# Antibody variants against a winged helix-turn-helix protein

The target, a winged helix-turn-helix domain-containing protein or one domain of it: MKPEEVFGINAGKVWKILKNSGPLSARDIANKTGLKLTDVYAALGWLGREGKIEIIPPKKPGKGKTLYILTE

The starting antibody Fv: VH: QVQLVQSGAEVKKPGASVKVSCKASGYTLLFLATNWMRQAPGQGLEWMGWIHKYGNITTYADKFQGRVTFTLDTSISTAYMELSRLRSDDTAVYYCARRDTRPSPDGGEKVIWGQGTLVTVSS VL: DVVMTQSPLSLPVTLGQPASISCRSSQSLLNDLGNYMLHWYLQKPGQSPQLLIYLASNRASGVPDRFSGSGSGTDFTLKISRVEAEDVGVYYCMQTVNLPFTFGQGTKLEIK

The site centres on the target strands Ile53–Ile56 and Tyr68–Leu70. Flanking them are the Pro57–Pro61 loop, Tyr41 in a helix, and the terminal Thr71 and Glu72. Antibody residues carry VH or VL, and all others are the target's. Numbering is sequential along each chain.

Every structure and effect on binding here is computed rather than measured. Each candidate is made from and compared with the baseline, the best design so far.

## VH A33Q, VL D32Q and VL L33F

The VH Ala33 backbone hydrogen-bonds to Glu54. VL Asp32 bonds to Thr66 and touches Tyr41, while VL Leu33 meets Tyr41 and Tyr68. If these changes are made, the antibody is predicted to bind far worse. No reliable pose emerges, so contacts cannot identify the cause.

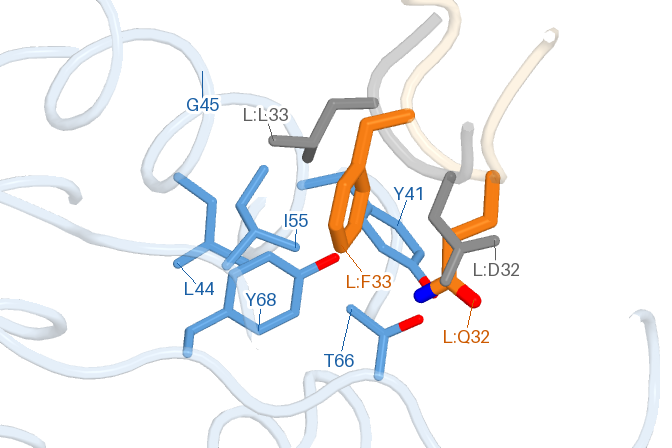
VL L33F and D32Q laid onto the earlier pose near Tyr41, Thr66 and Tyr68, with old side chains gray, new ones orange and target residues blue. In every panel, a dashed line is a polar contact in that particular model; only those that persist from model to model count as bonds in the text.

## VL L33F, N98D and L99I

VL Leu33 touches Tyr41 and Tyr68. VL Asn98 and VL Leu99 both hydrogen-bond to the Pro58 backbone and lie against its loop. The predicted effect of these changes is weaker binding. The pose is uncertain, and the individual effects cannot be separated.

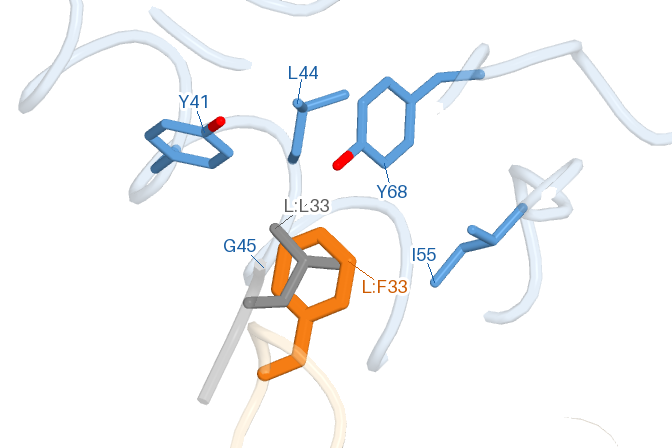
VL L33F near Tyr41, Leu44 and Tyr68.

## VL L99D

VL Leu99, in CDR-L3, rests against Pro57 and Lys59. With aspartate, the modelled interaction loses strength against the baseline. Its contacts cannot be placed reliably, but a carboxylate is probably a poor partner for the nonpolar proline ring.

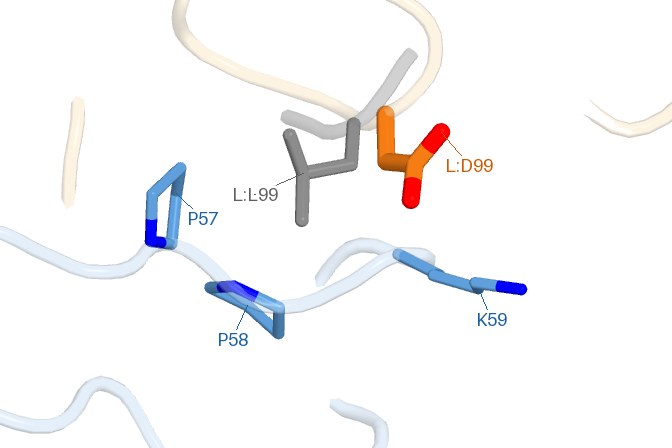
VL L99D laid onto the earlier pose beside Pro57, Pro58 and Lys59.

## VL N98Y

VL Asn98 bonds to the Pro58 backbone and touches Pro61. Incorporating tyrosine is predicted to boost affinity, and this candidate becomes the baseline. The hydrogen bond goes, but the ring lies along Pro58, Lys59, Lys60 and Pro61. Proline rings and lysine methylenes offer nonpolar surface, and covering it plausibly outweighs the lost bond.

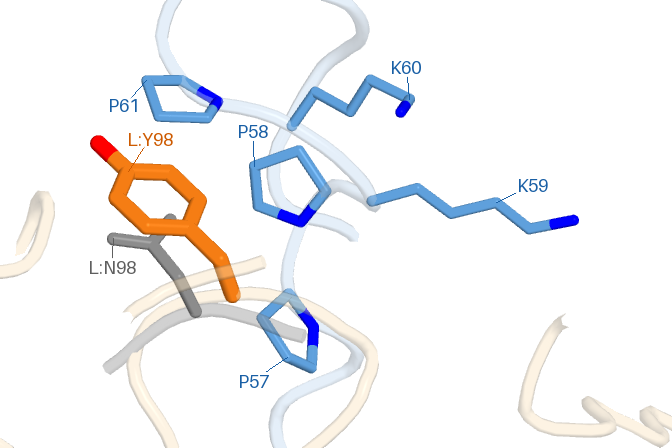
VL N98Y beside the Pro57–Pro61 loop.

## VL D32E

VL Asp32, in CDR-L1, hydrogen-bonds to Thr66. The D32E variant shows far better predicted binding and is carried forward. Glutamate bonds to Tyr68 and nestles against Tyr41, Thr66 and Tyr68. Since the charge is unchanged, the extra methylene's reach is the likely reason.

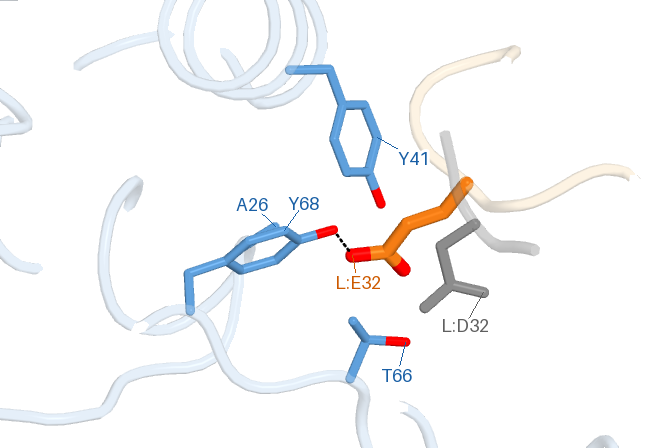
VL D32E among Tyr41, Thr66 and Tyr68.

## VH L32G

VH Leu32, in CDR-H1, lies against Glu54 and Thr71. Under L32G, predicted binding is impaired. Glycine only grazes those residues, so the change seems to remove packing without replacing it.

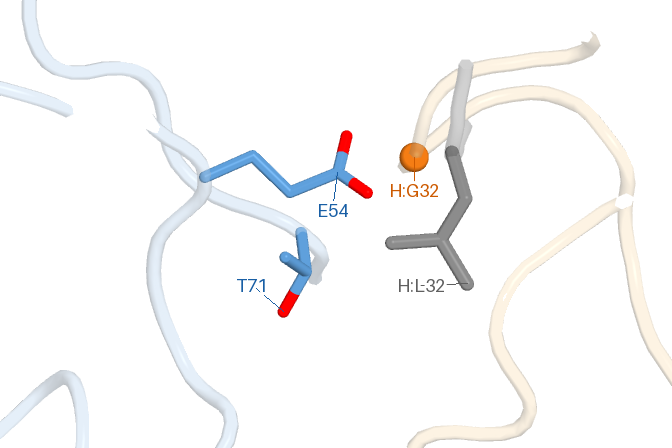
VH L32G beside Glu54 and Thr71.

## VL Y98H

VL Tyr98 covers the loop from Pro58 to Pro61. If histidine replaces it, the antibody is expected to bind far worse. Only the Pro61 contact survives, suggesting that the smaller, more polar ring cannot cover this surface.

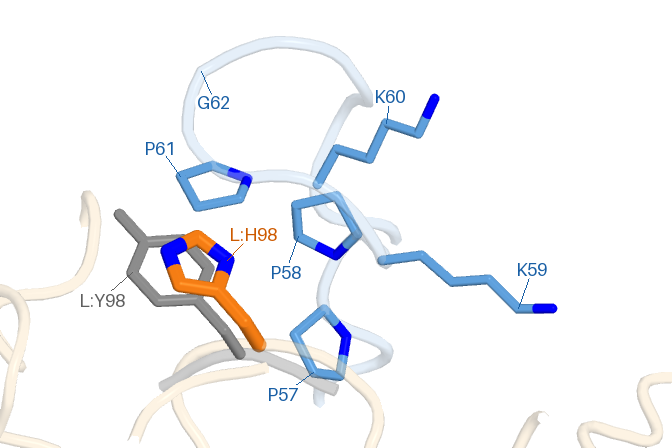
VL Y98H beside the Pro57–Gly62 stretch.

## VH L32A, VH G55R and VL Y98F

VH Leu32 touches Glu54 and Thr71, VH Gly55 skims Pro23 and Ile69, and VL Tyr98 lines the loop. The expected effect is binding of about the same strength, so the baseline stays.

VL Phe98 keeps tyrosine's loop contacts, hinting that the ring matters more than the hydroxyl. VH Ala32 loses Thr71, while VH Arg55 bonds to the Asn20 backbone. Gains and losses may cancel.

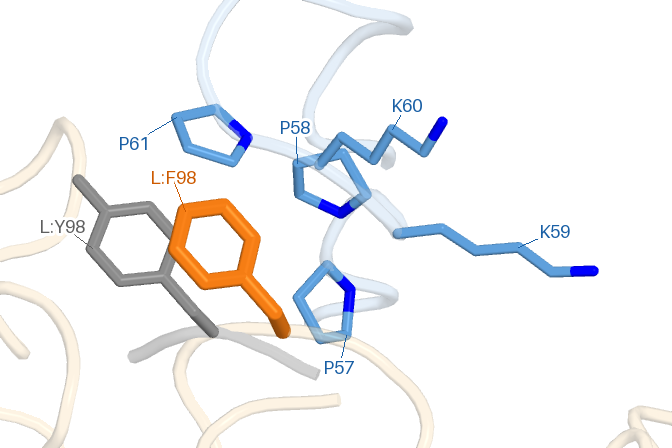
VL Y98F beside the Pro57–Pro61 loop.

## VH A33L

VH Ala33 bonds to Glu54 through its backbone. With leucine, the computed interaction loses strength. That bond persists and the side chain now touches Glu54, but VH His52 loses its own bond to Glu54. The added bulk probably disturbs this polar arrangement.

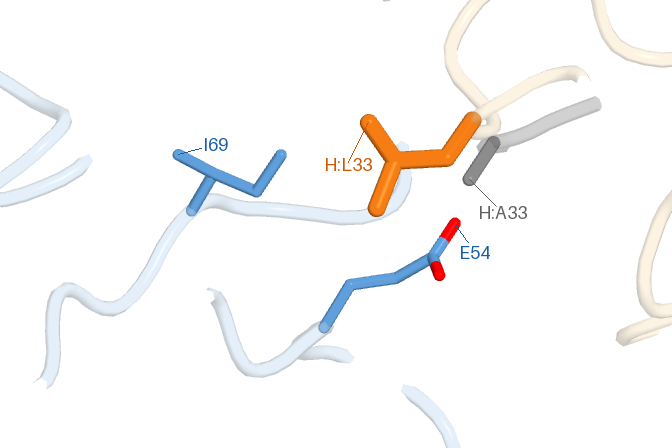
VH A33L near Glu54 and Ile69.

## VH L32G, VH Y54H and VL V97A

VH Leu32 touches Glu54 and Thr71. VH Tyr54, in CDR-H2, bonds to the Lys19 backbone and meets Ile69, while VL Val97 only brushes Pro57 and Pro58. Incorporating these changes is predicted to boost affinity, and all three enter the baseline.

VH Gly32 now makes a backbone-to-backbone bond with Thr71. VH His54 bonds to the backbones of Leu18 and Glu72 and contacts Lys19, Ile69, Leu70 and Glu72. Elsewhere, VL Glu32 gains a bond to Tyr41.

VH L32G alone was unfavorable, so context appears to matter. Glycine and the compact histidine may together allow a closer approach to the target's terminus, but no single change can take the credit.

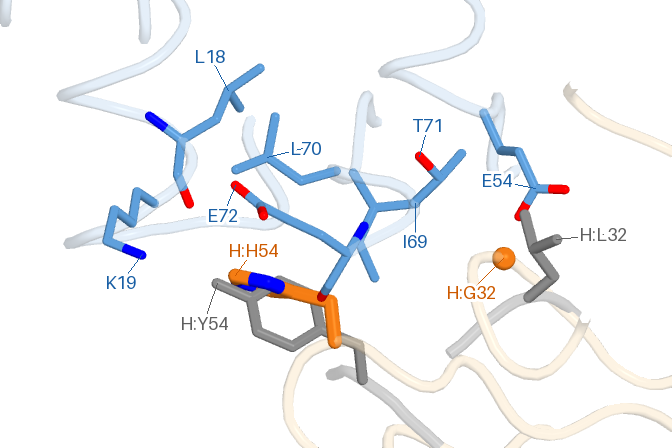
VH Y54H and L32G with Leu18, Lys19, Glu54 and Ile69–Glu72.

## VH A33T, VH T101I and VL L99G

VH Ala33 bonds to Glu54, VH Thr101 touches Thr71, and VL Leu99 covers Pro57. This variant shows poorer predicted binding. VH Thr33 adds a bond to Glu54 and VH Ile101 still meets Thr71, but VL Gly99 keeps only its backbone bond to Pro58. Uncovering Pro57 is a plausible cost, though it is not isolated here.

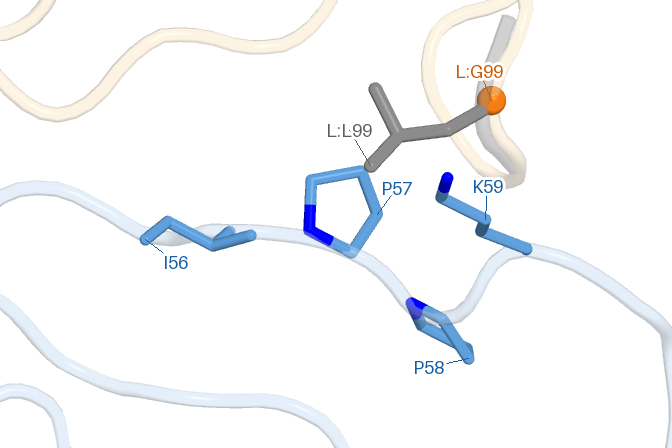
VL L99G beside Ile56–Lys59.

## VL Q27G

VL Gln27, in CDR-L1, touches Pro61. Under Q27G, predicted binding is essentially preserved, and the baseline keeps glutamine. Glycine makes no lasting contact, so this touch apparently contributes little.

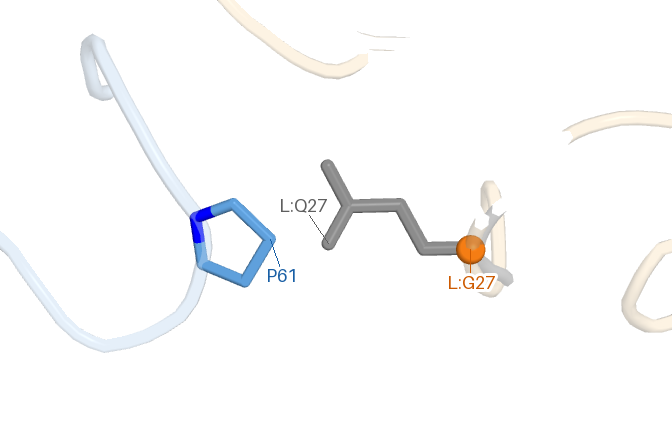
VL Q27G near Pro61.

## VL L99K

VL Leu99 covers Pro57 and bonds backbone to backbone with Pro58. If lysine replaces it, the antibody is predicted to bind far worse. Both contacts persist, but VH His52 loses Ile56, and VH His54 loses Lys19 and Leu70. A long, charged side chain may fit poorly here and shift the wider interface.

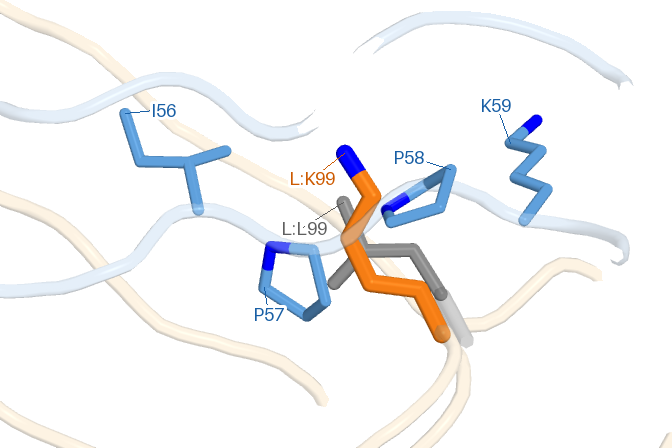
VL L99K beside Ile56–Lys59.

## VH H52W, VH R99T and VL L33Y

VH His52 touches Ile56 and Ile69, and VL Leu33 touches Tyr41. VH Arg99, in CDR-H3, forms a salt bridge with Glu54 and bonds to the Ile53 backbone. The predicted effect of these changes is much weaker binding.

VH Trp52 adds contact with Glu54 and VL Tyr33 bonds to Tyr68, but VH Thr99 has no stable partner, and VH Ala33 loses its bond to Glu54. Losing the polar network around Glu54 is a reasonable explanation, although any of the changes could contribute.

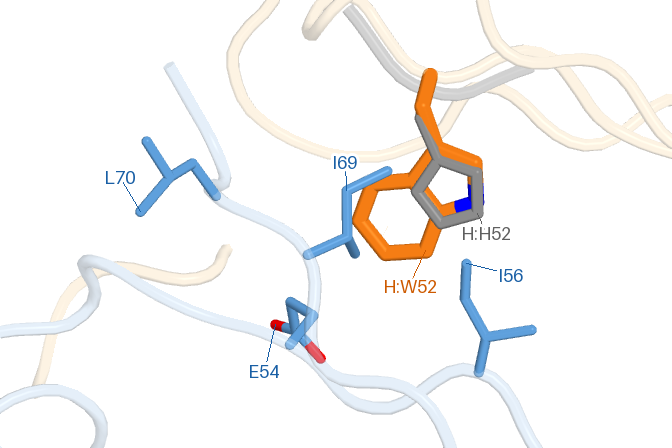
VH H52W near Glu54, Ile56 and Ile69.

## VL L99Y

VL Leu99 rests on Pro57. With tyrosine, the modelled interaction loses a great deal of strength. The ring adds contacts with Ile56 and Lys59, yet VH Trp50 loses Pro57, VH His52 loses Ile56, and VH His54 loses Lys19. It seems to gain surface by displacing VH.

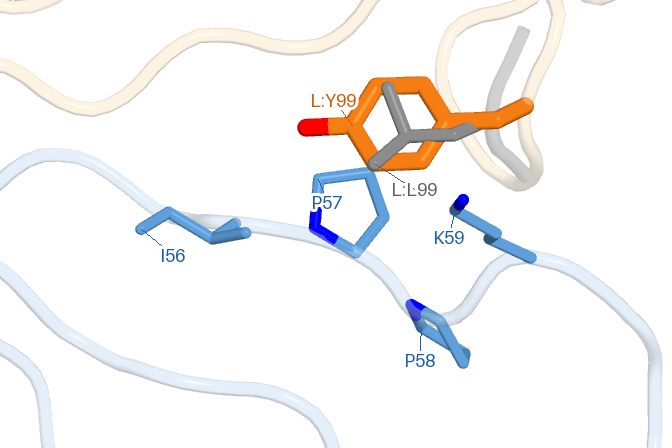
VL L99Y beside Ile56–Lys59.

## VH G32N, VH A33K and VL A97I

The backbones of VH Gly32 and VH Ala33 bond to Thr71 and Glu54 respectively, while VL Ala97 grazes Pro57 and Pro58. Incorporating these changes is expected to reduce affinity sharply. No dependable pose results. All three side chains grow, so crowding is possible but unconfirmed.

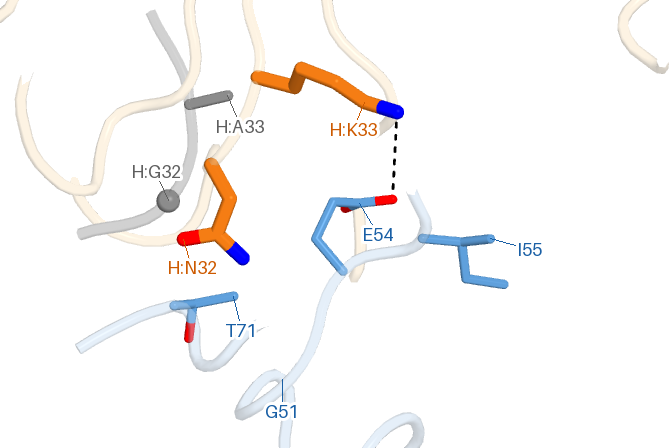
VH G32N and A33K near Gly51, Glu54 and Thr71.

## VL L99F

VL Leu99 contacts Pro57 and the Pro58 backbone. The L99F variant shows poorer predicted binding. Like tyrosine, phenylalanine reaches Ile56 and Lys59 at the expense of the same VH contacts. This points to ring bulk as a problem even without a hydroxyl.

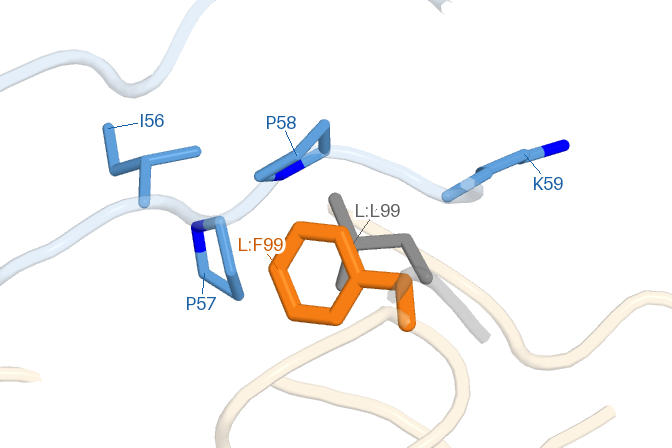
VL L99F beside Ile56–Lys59.

## VL A97H

VL Ala97 hardly reaches Pro57 and Pro58. Under A97H, predicted binding is severely impaired. Histidine also has little target contact, while VH His54 loses Lys19 and VL Glu32 gains packing against Tyr68. These small shifts do not explain so large a drop.

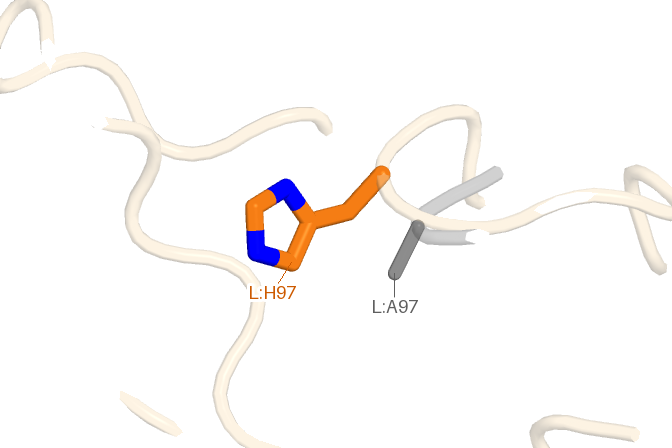
VL A97H, with no target residue close enough to draw.

## The final design

The best design carries VH L32G and Y54H with VL D32E, V97A and N98Y. It is predicted to bind far better than the start, and its interface is modelled with confidence.

Its sequence: VH: QVQLVQSGAEVKKPGASVKVSCKASGYTLLFGATNWMRQAPGQGLEWMGWIHKHGNITTYADKFQGRVTFTLDTSISTAYMELSRLRSDDTAVYYCARRDTRPSPDGGEKVIWGQGTLVTVSS VL: DVVMTQSPLSLPVTLGQPASISCRSSQSLLNELGNYMLHWYLQKPGQSPQLLIYLASNRASGVPDRFSGSGSGTDFTLKISRVEAEDVGVYYCMQTAYLPFTFGQGTKLEIK

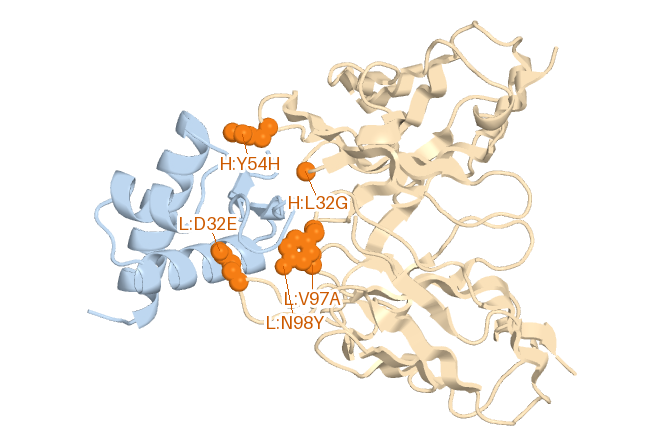
The final complex, with the target pale blue, the antibody pale orange and side chains that differ from the start as orange spheres.

## What this target wants from a binder

Along the Pro57–Pro61 loop, the predictions favor tyrosine, or possibly phenylalanine, at VL 98, beside a medium-sized, nonpolar leucine at VL 99. At VL 32 they favor glutamate, long enough to hydrogen-bond to Tyr41 and Tyr68.

Around Glu54, the favored design keeps arginine at VH 99 for the salt bridge and a small alanine at VH 33, with VH Trp50 and VH His52 covering Ile56. Glycine at VH 32 and histidine at VH 54 bond to the target backbone, but are supported only as a set with VL Ala97.

The predictions argue against charged or aromatic residues at VL 99, histidine at VL 97 or 98, and bulk at VH 33. A larger side chain's new contacts should be weighed against those its neighbours lose.